Supplementary note: sequence changes in a two-helix minibinder against a bacterial cytochrome c domain-containing protein

The target is a cytochrome c domain-containing protein from bacteria, a member of a family known for carrying heme in electron transfer. The binder is a 66-residue minibinder. Every structure here, and the direction of every change in binding, is computed and has not been confirmed by measurement. Whether any of these designs really binds is unknown.

Target sequence: MRLAVGALLLPSVVLAQGDPAKGKDLYAKHCAGCHGLSGKGDGPAAAAISPKPTDFSNKGYMAGLKDQYLFDLVQKGGAAMGKSPLIIPFGKKLKDGEIRDVNAYVRSLGR

Starting design: QDDDEEDEAMRRAAEAQIKVLKKAMKKPAKEYKSGSGKKRRKLMNLMIFAIKSIENIKQDMKEAEQ

In the starting model, two binder helices lie against the target. Along helix 1, binder Asp7 pairs its negative charge with target Lys92, Met10 and Ala13 rest on target Ile88, and Gln17 hydrogen-bonds to the backbone of target Leu86. Further along, Val20, Leu21, Lys23 and Ala24 cover a patch that includes target Ala45 and Ala48. On helix 2, binder Leu46, Phe49 and Ala50 meet target Pro44, Asn56 lies on target Lys29, and Asp60 and Glu63 form salt bridges with target Lys93. The site is thus largely nonpolar in the middle, with lysines at its edge. Each variant below is compared with the parent, meaning the best design so far.

The first variant carries phenylalanine 49 to leucine, on helix 2. The interaction between the target and this variant is predicted to benefit, and it becomes the parent. Phe49 touches target Ala32, Leu37 and Pro44, and Leu49 touches the same three. Nearby, binder Asn56 gains a hydrogen bond to the backbone of target Lys29, while Asp60 loses one to target His30. The smaller aliphatic chain may simply suit this nonpolar spot better, though the contacts alone do not settle it.

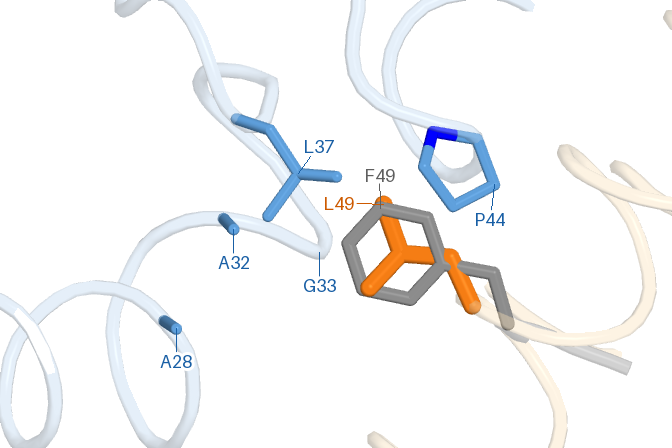
Close-up of phenylalanine 49 to leucine, with the old side chain in gray, the new one in orange and target residues including Ala32, Leu37 and Pro44 in blue. Dashes in these pictures mark polar contacts in a single prediction; the discussion ignores those that don't recur across predictions.

The next variant carries alanine 9 to methionine, on helix 1. Assuming the binder acquires this edit, the complex is expected to be about as stable as before, and the parent stays. Ala9 makes only marginal contact with target Pro89, whereas Met9 reaches target Ala79 and Ala80. The added nonpolar contact apparently brings no net gain.

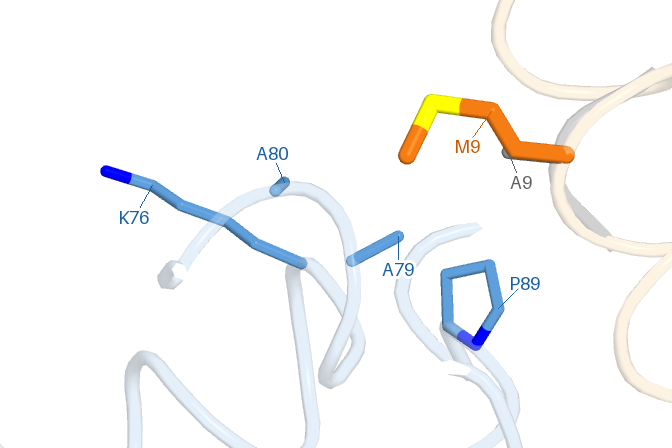
Close-up of alanine 9 to methionine, with target residues Lys76, Ala79, Ala80 and Pro89.

In the next variant the edit is leucine 21 to phenylalanine, on helix 1. The modeled complex suggests that this edit tightens binding to the target relative to the parent, and it is carried forward. Leu21 sits on target Pro44 and Ala45; Phe21 sits on Gly33 and Ala45, and binder Leu49 also comes to touch Gly33. A plausible reason is that the larger aromatic chain extends the nonpolar contact toward Gly33.

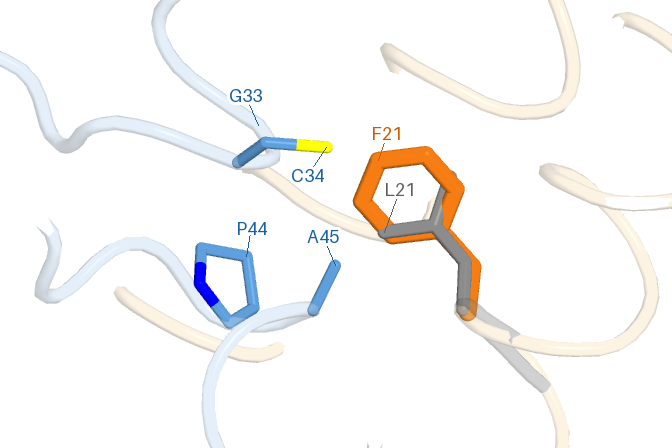
Close-up of leucine 21 to phenylalanine, with target residues Gly33, Cys34, Pro44 and Ala45.

Alanine 24 to asparagine, also on helix 1, is the next edit. The interaction between the target and this variant is predicted to suffer badly, so the parent stays. Ala24 rests on target Ala45. Asn24 keeps that contact, adds Ala48 and hydrogen-bonds to the backbone of Pro44, while binder Lys23 loses its contact with Ala48. The likely cost is placing a larger, polar side chain against an alanine-rich surface, which the new hydrogen bond does not appear to repay.

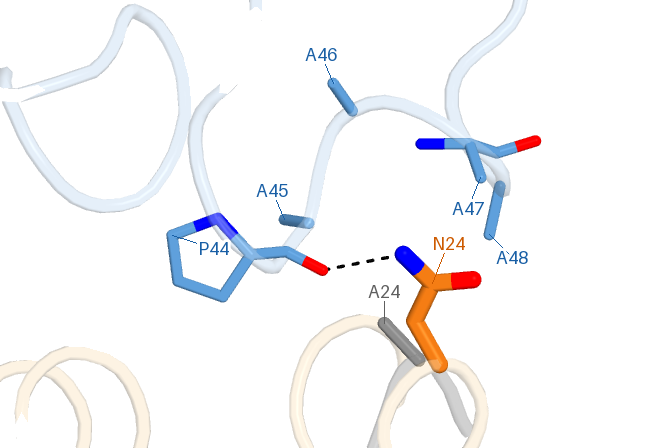
Close-up of alanine 24 to asparagine, with target residues Pro44 to Ala48.

The next variant combines aspartate 7 to glutamine on helix 1 with alanine 50 to valine and asparagine 56 to serine on helix 2. Assuming the binder acquires all three edits, the complex is predicted to be much less stable, and the parent stays. Asp7 has a salt bridge with target Lys92, but neutral Gln7 scarcely meets that lysine. Val50 keeps Ala50's contact with Pro44. Ser56 still touches Lys29 but loses Asn56's hydrogen bond to its backbone. Losing the charge pair at position 7 is a reasonable suspect, but the three edits cannot be separated here.

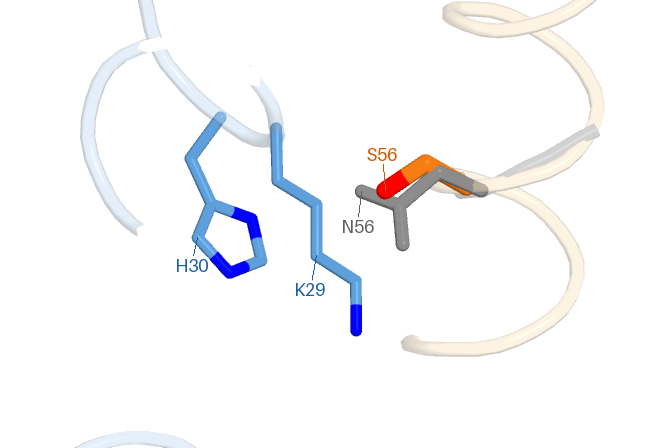
Close-up of asparagine 56 to serine in the triple variant, with target residues Lys29 and His30.

Another triple variant carries glutamate 6 to tyrosine and glutamine 17 to isoleucine on helix 1, and aspartate 60 to glutamate on helix 2. The modeled complex suggests that this combination greatly loosens binding to the target compared with the parent, which is retained. Glu6 touches only target Lys92, while Tyr6 spreads over Pro89, Gly91 and Lys92 and hydrogen-bonds to their backbones. Ile17 keeps Gln17's contacts with Leu86 and Ile88 but cannot keep its side-chain hydrogen bond to the Leu86 backbone. Glu60 exchanges Asp60's salt bridge with Lys93 for a hydrogen bond to His30. The two lost polar interactions may outweigh the gains around Tyr6, though no single edit can be blamed.

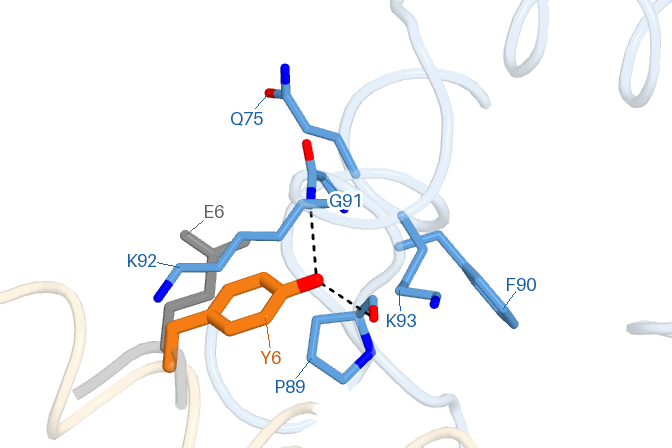
Close-up of glutamate 6 to tyrosine in the triple variant, with target residues including Pro89, Gly91 and Lys92.

Glutamine 17 to arginine comes next as a single edit. The interaction between the target and this variant is predicted to suffer, and the parent stays. Arg17 retains Gln17's contacts with target Leu86 and Ile88 and its hydrogen bond to the Leu86 backbone, and adds one to the backbone of His30. An inference is that a long, charged chain is costlier to bury here than neutral glutamine.

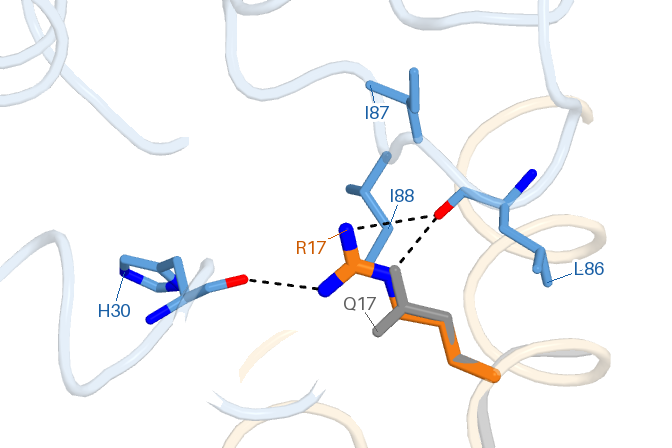
Close-up of glutamine 17 to arginine, with target residues His30, Leu86, Ile87 and Ile88.

The same position is then tested with glutamine 17 to histidine. Assuming the binder acquires this edit, the complex is expected to be much less stable, so the parent stays. His17 keeps every listed contact of Gln17, including the hydrogen bond to the Leu86 backbone, and binder Phe21 and Met25 gain contact with Pro44. The contacts do not explain the loss. They do suggest that this hydrogen bond is not enough by itself.

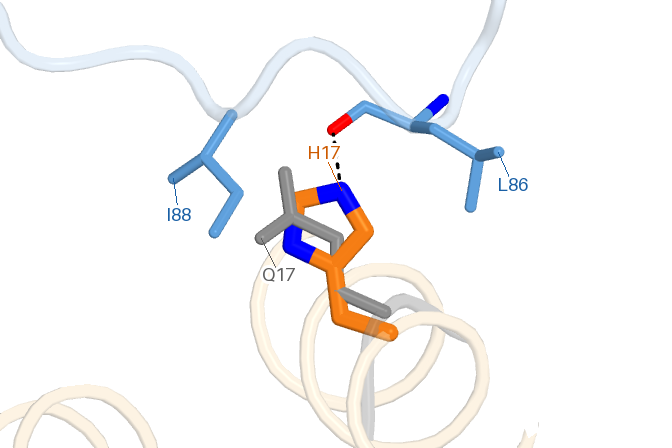
Close-up of glutamine 17 to histidine, with target residues Leu86 and Ile88.

Asparagine 56 to serine, seen earlier in a triple variant, is now made alone in the same parent. The modeled complex suggests that it leaves binding to the target about unchanged, and the parent stays. Ser56 remains on target Lys29 without Asn56's hydrogen bond to the backbone, while binder Val20 gains Ala48 and Met25 gains Pro44. That hydrogen bond therefore seems to matter little, and the earlier triple's large loss more likely involves its other edits or their combination.

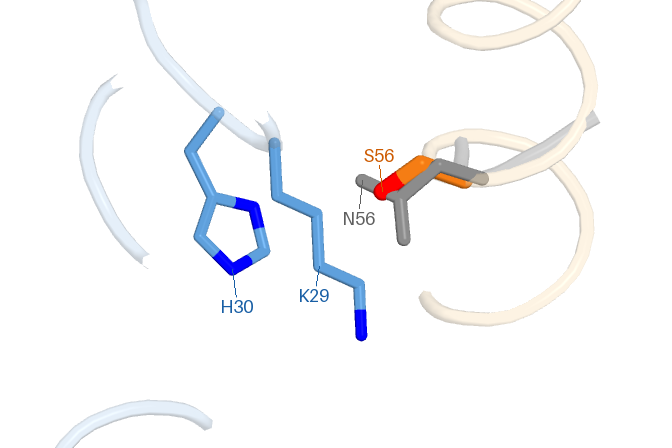
Close-up of asparagine 56 to serine as a single edit, with target residues Lys29 and His30.

The next variant carries proline 28 to phenylalanine, toward the far end of helix 1. The interaction between the target and this variant is predicted to benefit, and the edit is carried forward. Pro28 has no lasting contact with the target, whereas Phe28 lies on Pro44 and Ala47. Binder Lys27 also gains a hydrogen bond to the backbone of Ala47, although Ala24 loses its contact with Ala45. The probable reason is new nonpolar contact from a position that previously contributed none.

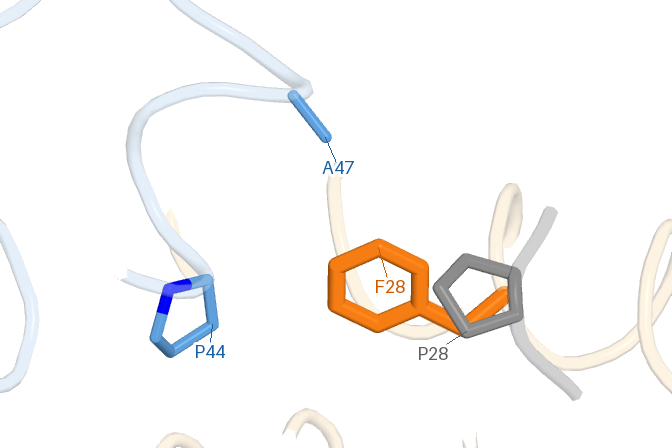
Close-up of proline 28 to phenylalanine, with target residues Pro44 and Ala47.

Three helix 1 edits follow together: aspartate 3 to glutamate, alanine 14 to leucine and phenylalanine 21 to tyrosine. Assuming the binder acquires them all, the complex is predicted to be less stable, and the parent stays. Asp3 has a salt bridge with target Lys92 that Glu3 loses in this model. Leu14 settles on Ile88, which Ala14 hardly meets, and Tyr21 keeps Phe21's contacts with Gly33, Pro44 and Ala45. Binder Met10 gains Ile88, but Gln17 loses Leu86. The lost charge pair may contribute, but the edits are not isolated.

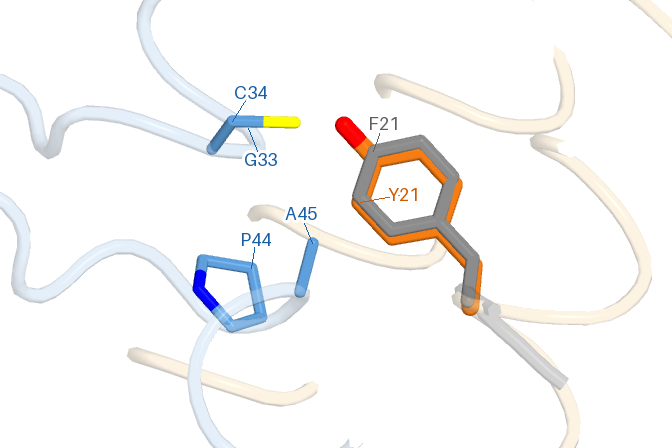
Close-up of phenylalanine 21 to tyrosine in the triple variant, with target residues Gly33, Cys34, Pro44 and Ala45.

Another helix 1 combination joins glutamate 6 to asparagine, alanine 13 to isoleucine and phenylalanine 21 to glutamine. The modeled complex suggests that these edits greatly loosen binding to the target relative to the parent, which is kept. Asn6 nearly loses Glu6's contact with target Lys92. Ile13 adds Leu86 to Ala13's contact with Ile88. Gln21 hydrogen-bonds to the backbone of Gly33 but gives up Phe21's contact with Pro44. Binder Gln17 and Val20 both lose Leu86, and Leu49 loses Gly33. Replacing an aromatic chain with a polar one in a nonpolar area is a likely contributor, but not a proven one.

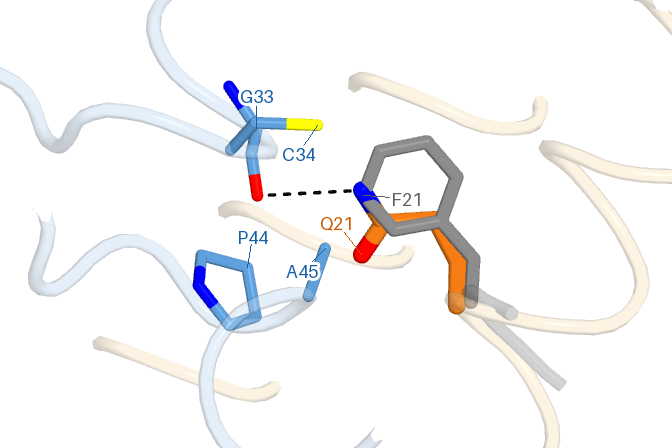
Close-up of phenylalanine 21 to glutamine in the triple variant, with target residues Gly33, Cys34, Pro44 and Ala45.

The next variant joins methionine 10 to phenylalanine and valine 20 to isoleucine on helix 1 with asparagine 56 to glutamine on helix 2. The interaction between the target and this variant is predicted to benefit, and all three edits are carried forward. Phe10 adds target Ile88 to Met10's contact with Pro89. Ile20 keeps Val20's contacts with Ala45, Ile49 and Leu86. Gln56 loses Asn56's hydrogen bond to the Lys29 backbone but touches both Lys29 and His30. Binder Glu6 gains Pro89 and Ala13 gains Leu86, while Gln17 loses its packing contact with Leu86. Broader nonpolar contact around Ile88 and Pro89 may help, but the gain belongs to the set.

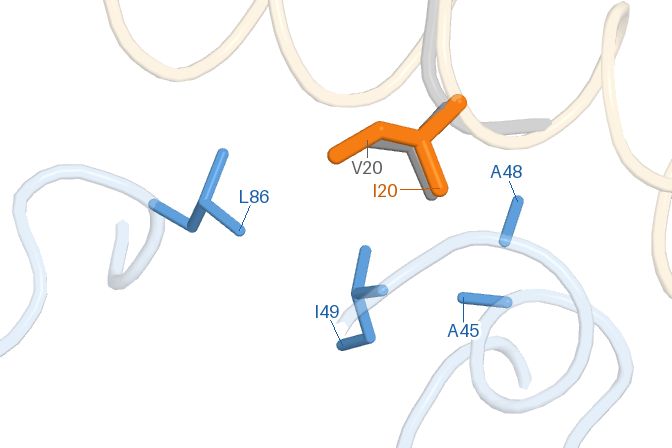
Close-up of valine 20 to isoleucine in the triple variant, with target residues Ala45, Ala48, Ile49 and Leu86.

Alanine 13 to methionine is then made alone on helix 1. Assuming the binder acquires this edit, the complex is expected to be much less stable, so the parent stays. Ala13 touches target Leu86 and Ile88; Met13 touches Ile88 and Pro89 instead. Binder Glu6 gains a salt bridge with Lys92 but loses Pro89. The likely problem is size, with the longer chain disturbing a place that suits a small residue.

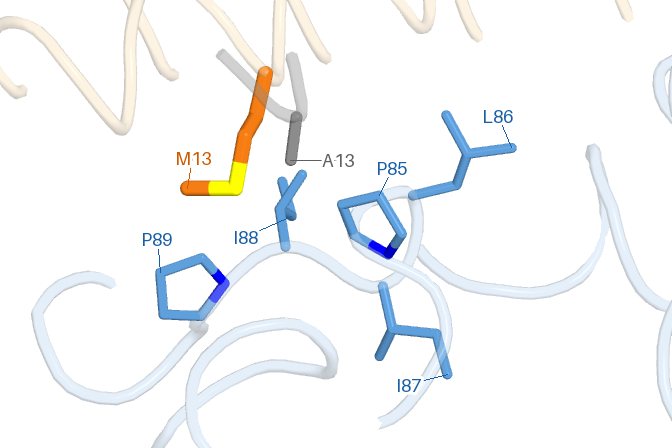
Close-up of alanine 13 to methionine, with target residues Pro85 to Pro89.

Aspartate 3 to glutamate, previously part of a combination, is next tested by itself. The modeled complex suggests that this edit hardly changes binding to the target, and the parent stays. Glu3 retains both the contact and the salt bridge that Asp3 makes with target Lys92. The shared negative charge probably matters more here than chain length.

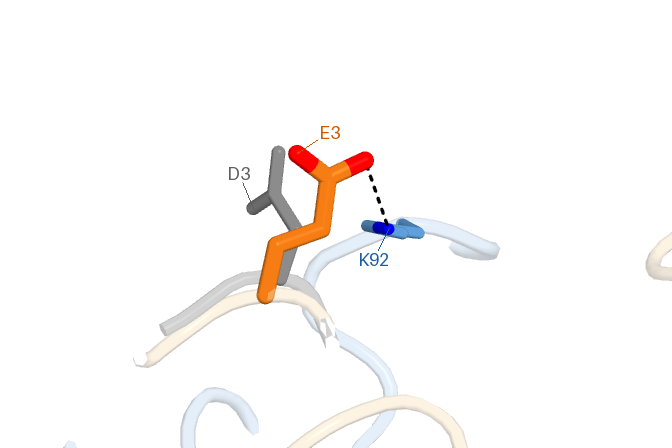
Close-up of aspartate 3 to glutamate, with target residue Lys92.

The next variant combines lysine 23 to glutamate on helix 1 with leucine 49 to valine and glutamate 63 to methionine on helix 2. The interaction between the target and this variant is predicted to suffer, and the parent stays. Glu23 keeps Lys23's contact with target Ala48. Val49 holds only Pro44, losing Leu49's contacts with Ala32 and Gly33. Met63 gives up Glu63's salt bridge with Lys93, and binder Asp60 loses its own, leaving a hydrogen bond from its backbone to that lysine. Phe10 gains contact with Lys93. Weaker charge pairing and a shorter chain at position 49 may both contribute, but their shares are unknown.

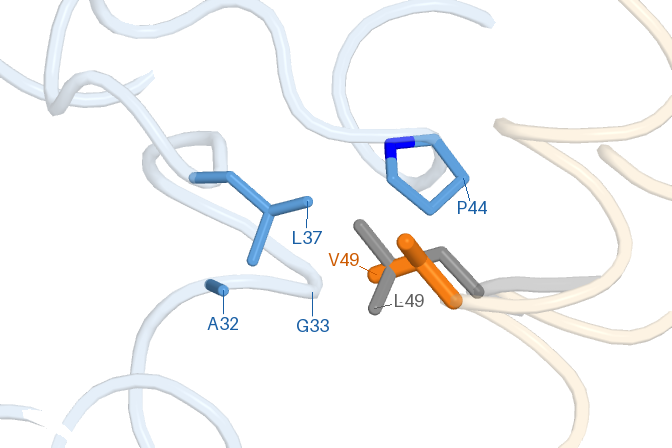
Close-up of leucine 49 to valine in the triple variant, with target residues Ala32, Gly33, Leu37 and Pro44.

The next edit, phenylalanine 21 to leucine, restores the starting residue in the current parent. Assuming the binder acquires it, the complex is predicted to be about as stable as before, and the parent stays. Leu21 keeps target Pro44 and Ala45 but loses Gly33. Binder Leu49 also loses Gly33 while gaining Leu37, and Ile20 gains Ala48. Phenylalanine's earlier advantage thus seems to depend on the surrounding sequence, perhaps because neighboring nonpolar contacts now compensate.

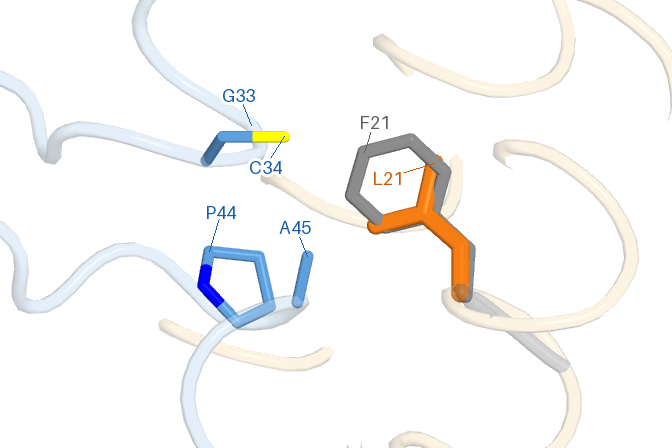
Close-up of phenylalanine 21 to leucine, with target residues Gly33, Cys34, Pro44 and Ala45.

The overall best is therefore the parent left after the methionine 10, valine 20 and asparagine 56 edits. It differs from the start by Phe10, Ile20, Phe21, Phe28, Leu49 and Gln56, and is predicted to bind much better than the starting design.

Final design: QDDDEEDEAFRRAAEAQIKIFKKAMKKFAKEYKSGSGKKRRKLMNLMILAIKSIEQIKQDMKEAEQ

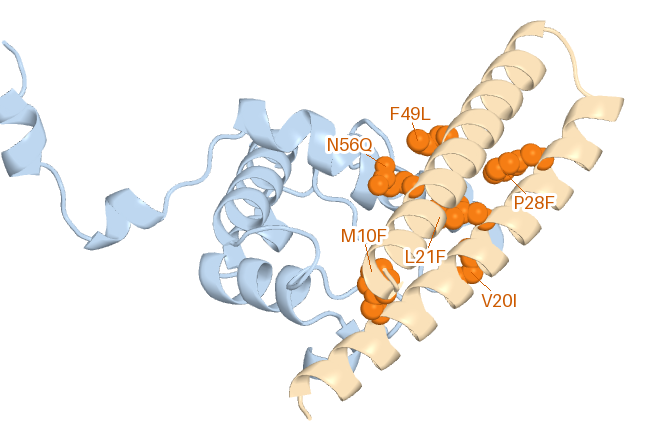
The whole final complex, with the target in pale blue, the binder in pale orange and the side chains that differ from the start as orange spheres.

Taken together, the predictions favor a binder with a nonpolar center and acidic edges. Around target Pro44, Ala45 and Ala47, they favor Phe28 and a nonpolar residue at position 21, where phenylalanine and leucine become nearly interchangeable in the final background. Leucine is favored over phenylalanine at position 49; valine there appears only in a weaker combination. Phe10 and Ile20 belong to a favorable set, but their separate value is unknown.

Ala13 and Ala24 are best kept small: methionine at 13 and asparagine at 24 are each predicted to be very costly alone. Gln17 is also best kept, since arginine and histidine both lose despite preserving its hydrogen bond. Position 56 is more forgiving, as serine is nearly neutral.

Near target Lys92 and Lys93, the predictions favor acids at positions 3, 7, 60 and 63. Either acid serves at position 3. Neutral replacements at 7 and 63, and the longer acid at 60, appear only in losing combinations, so the case for those residues is suggestive. The main things to avoid are bulk or polarity at the tight alanine positions, and trading nonpolar cover or charge pairs for an extra hydrogen bond.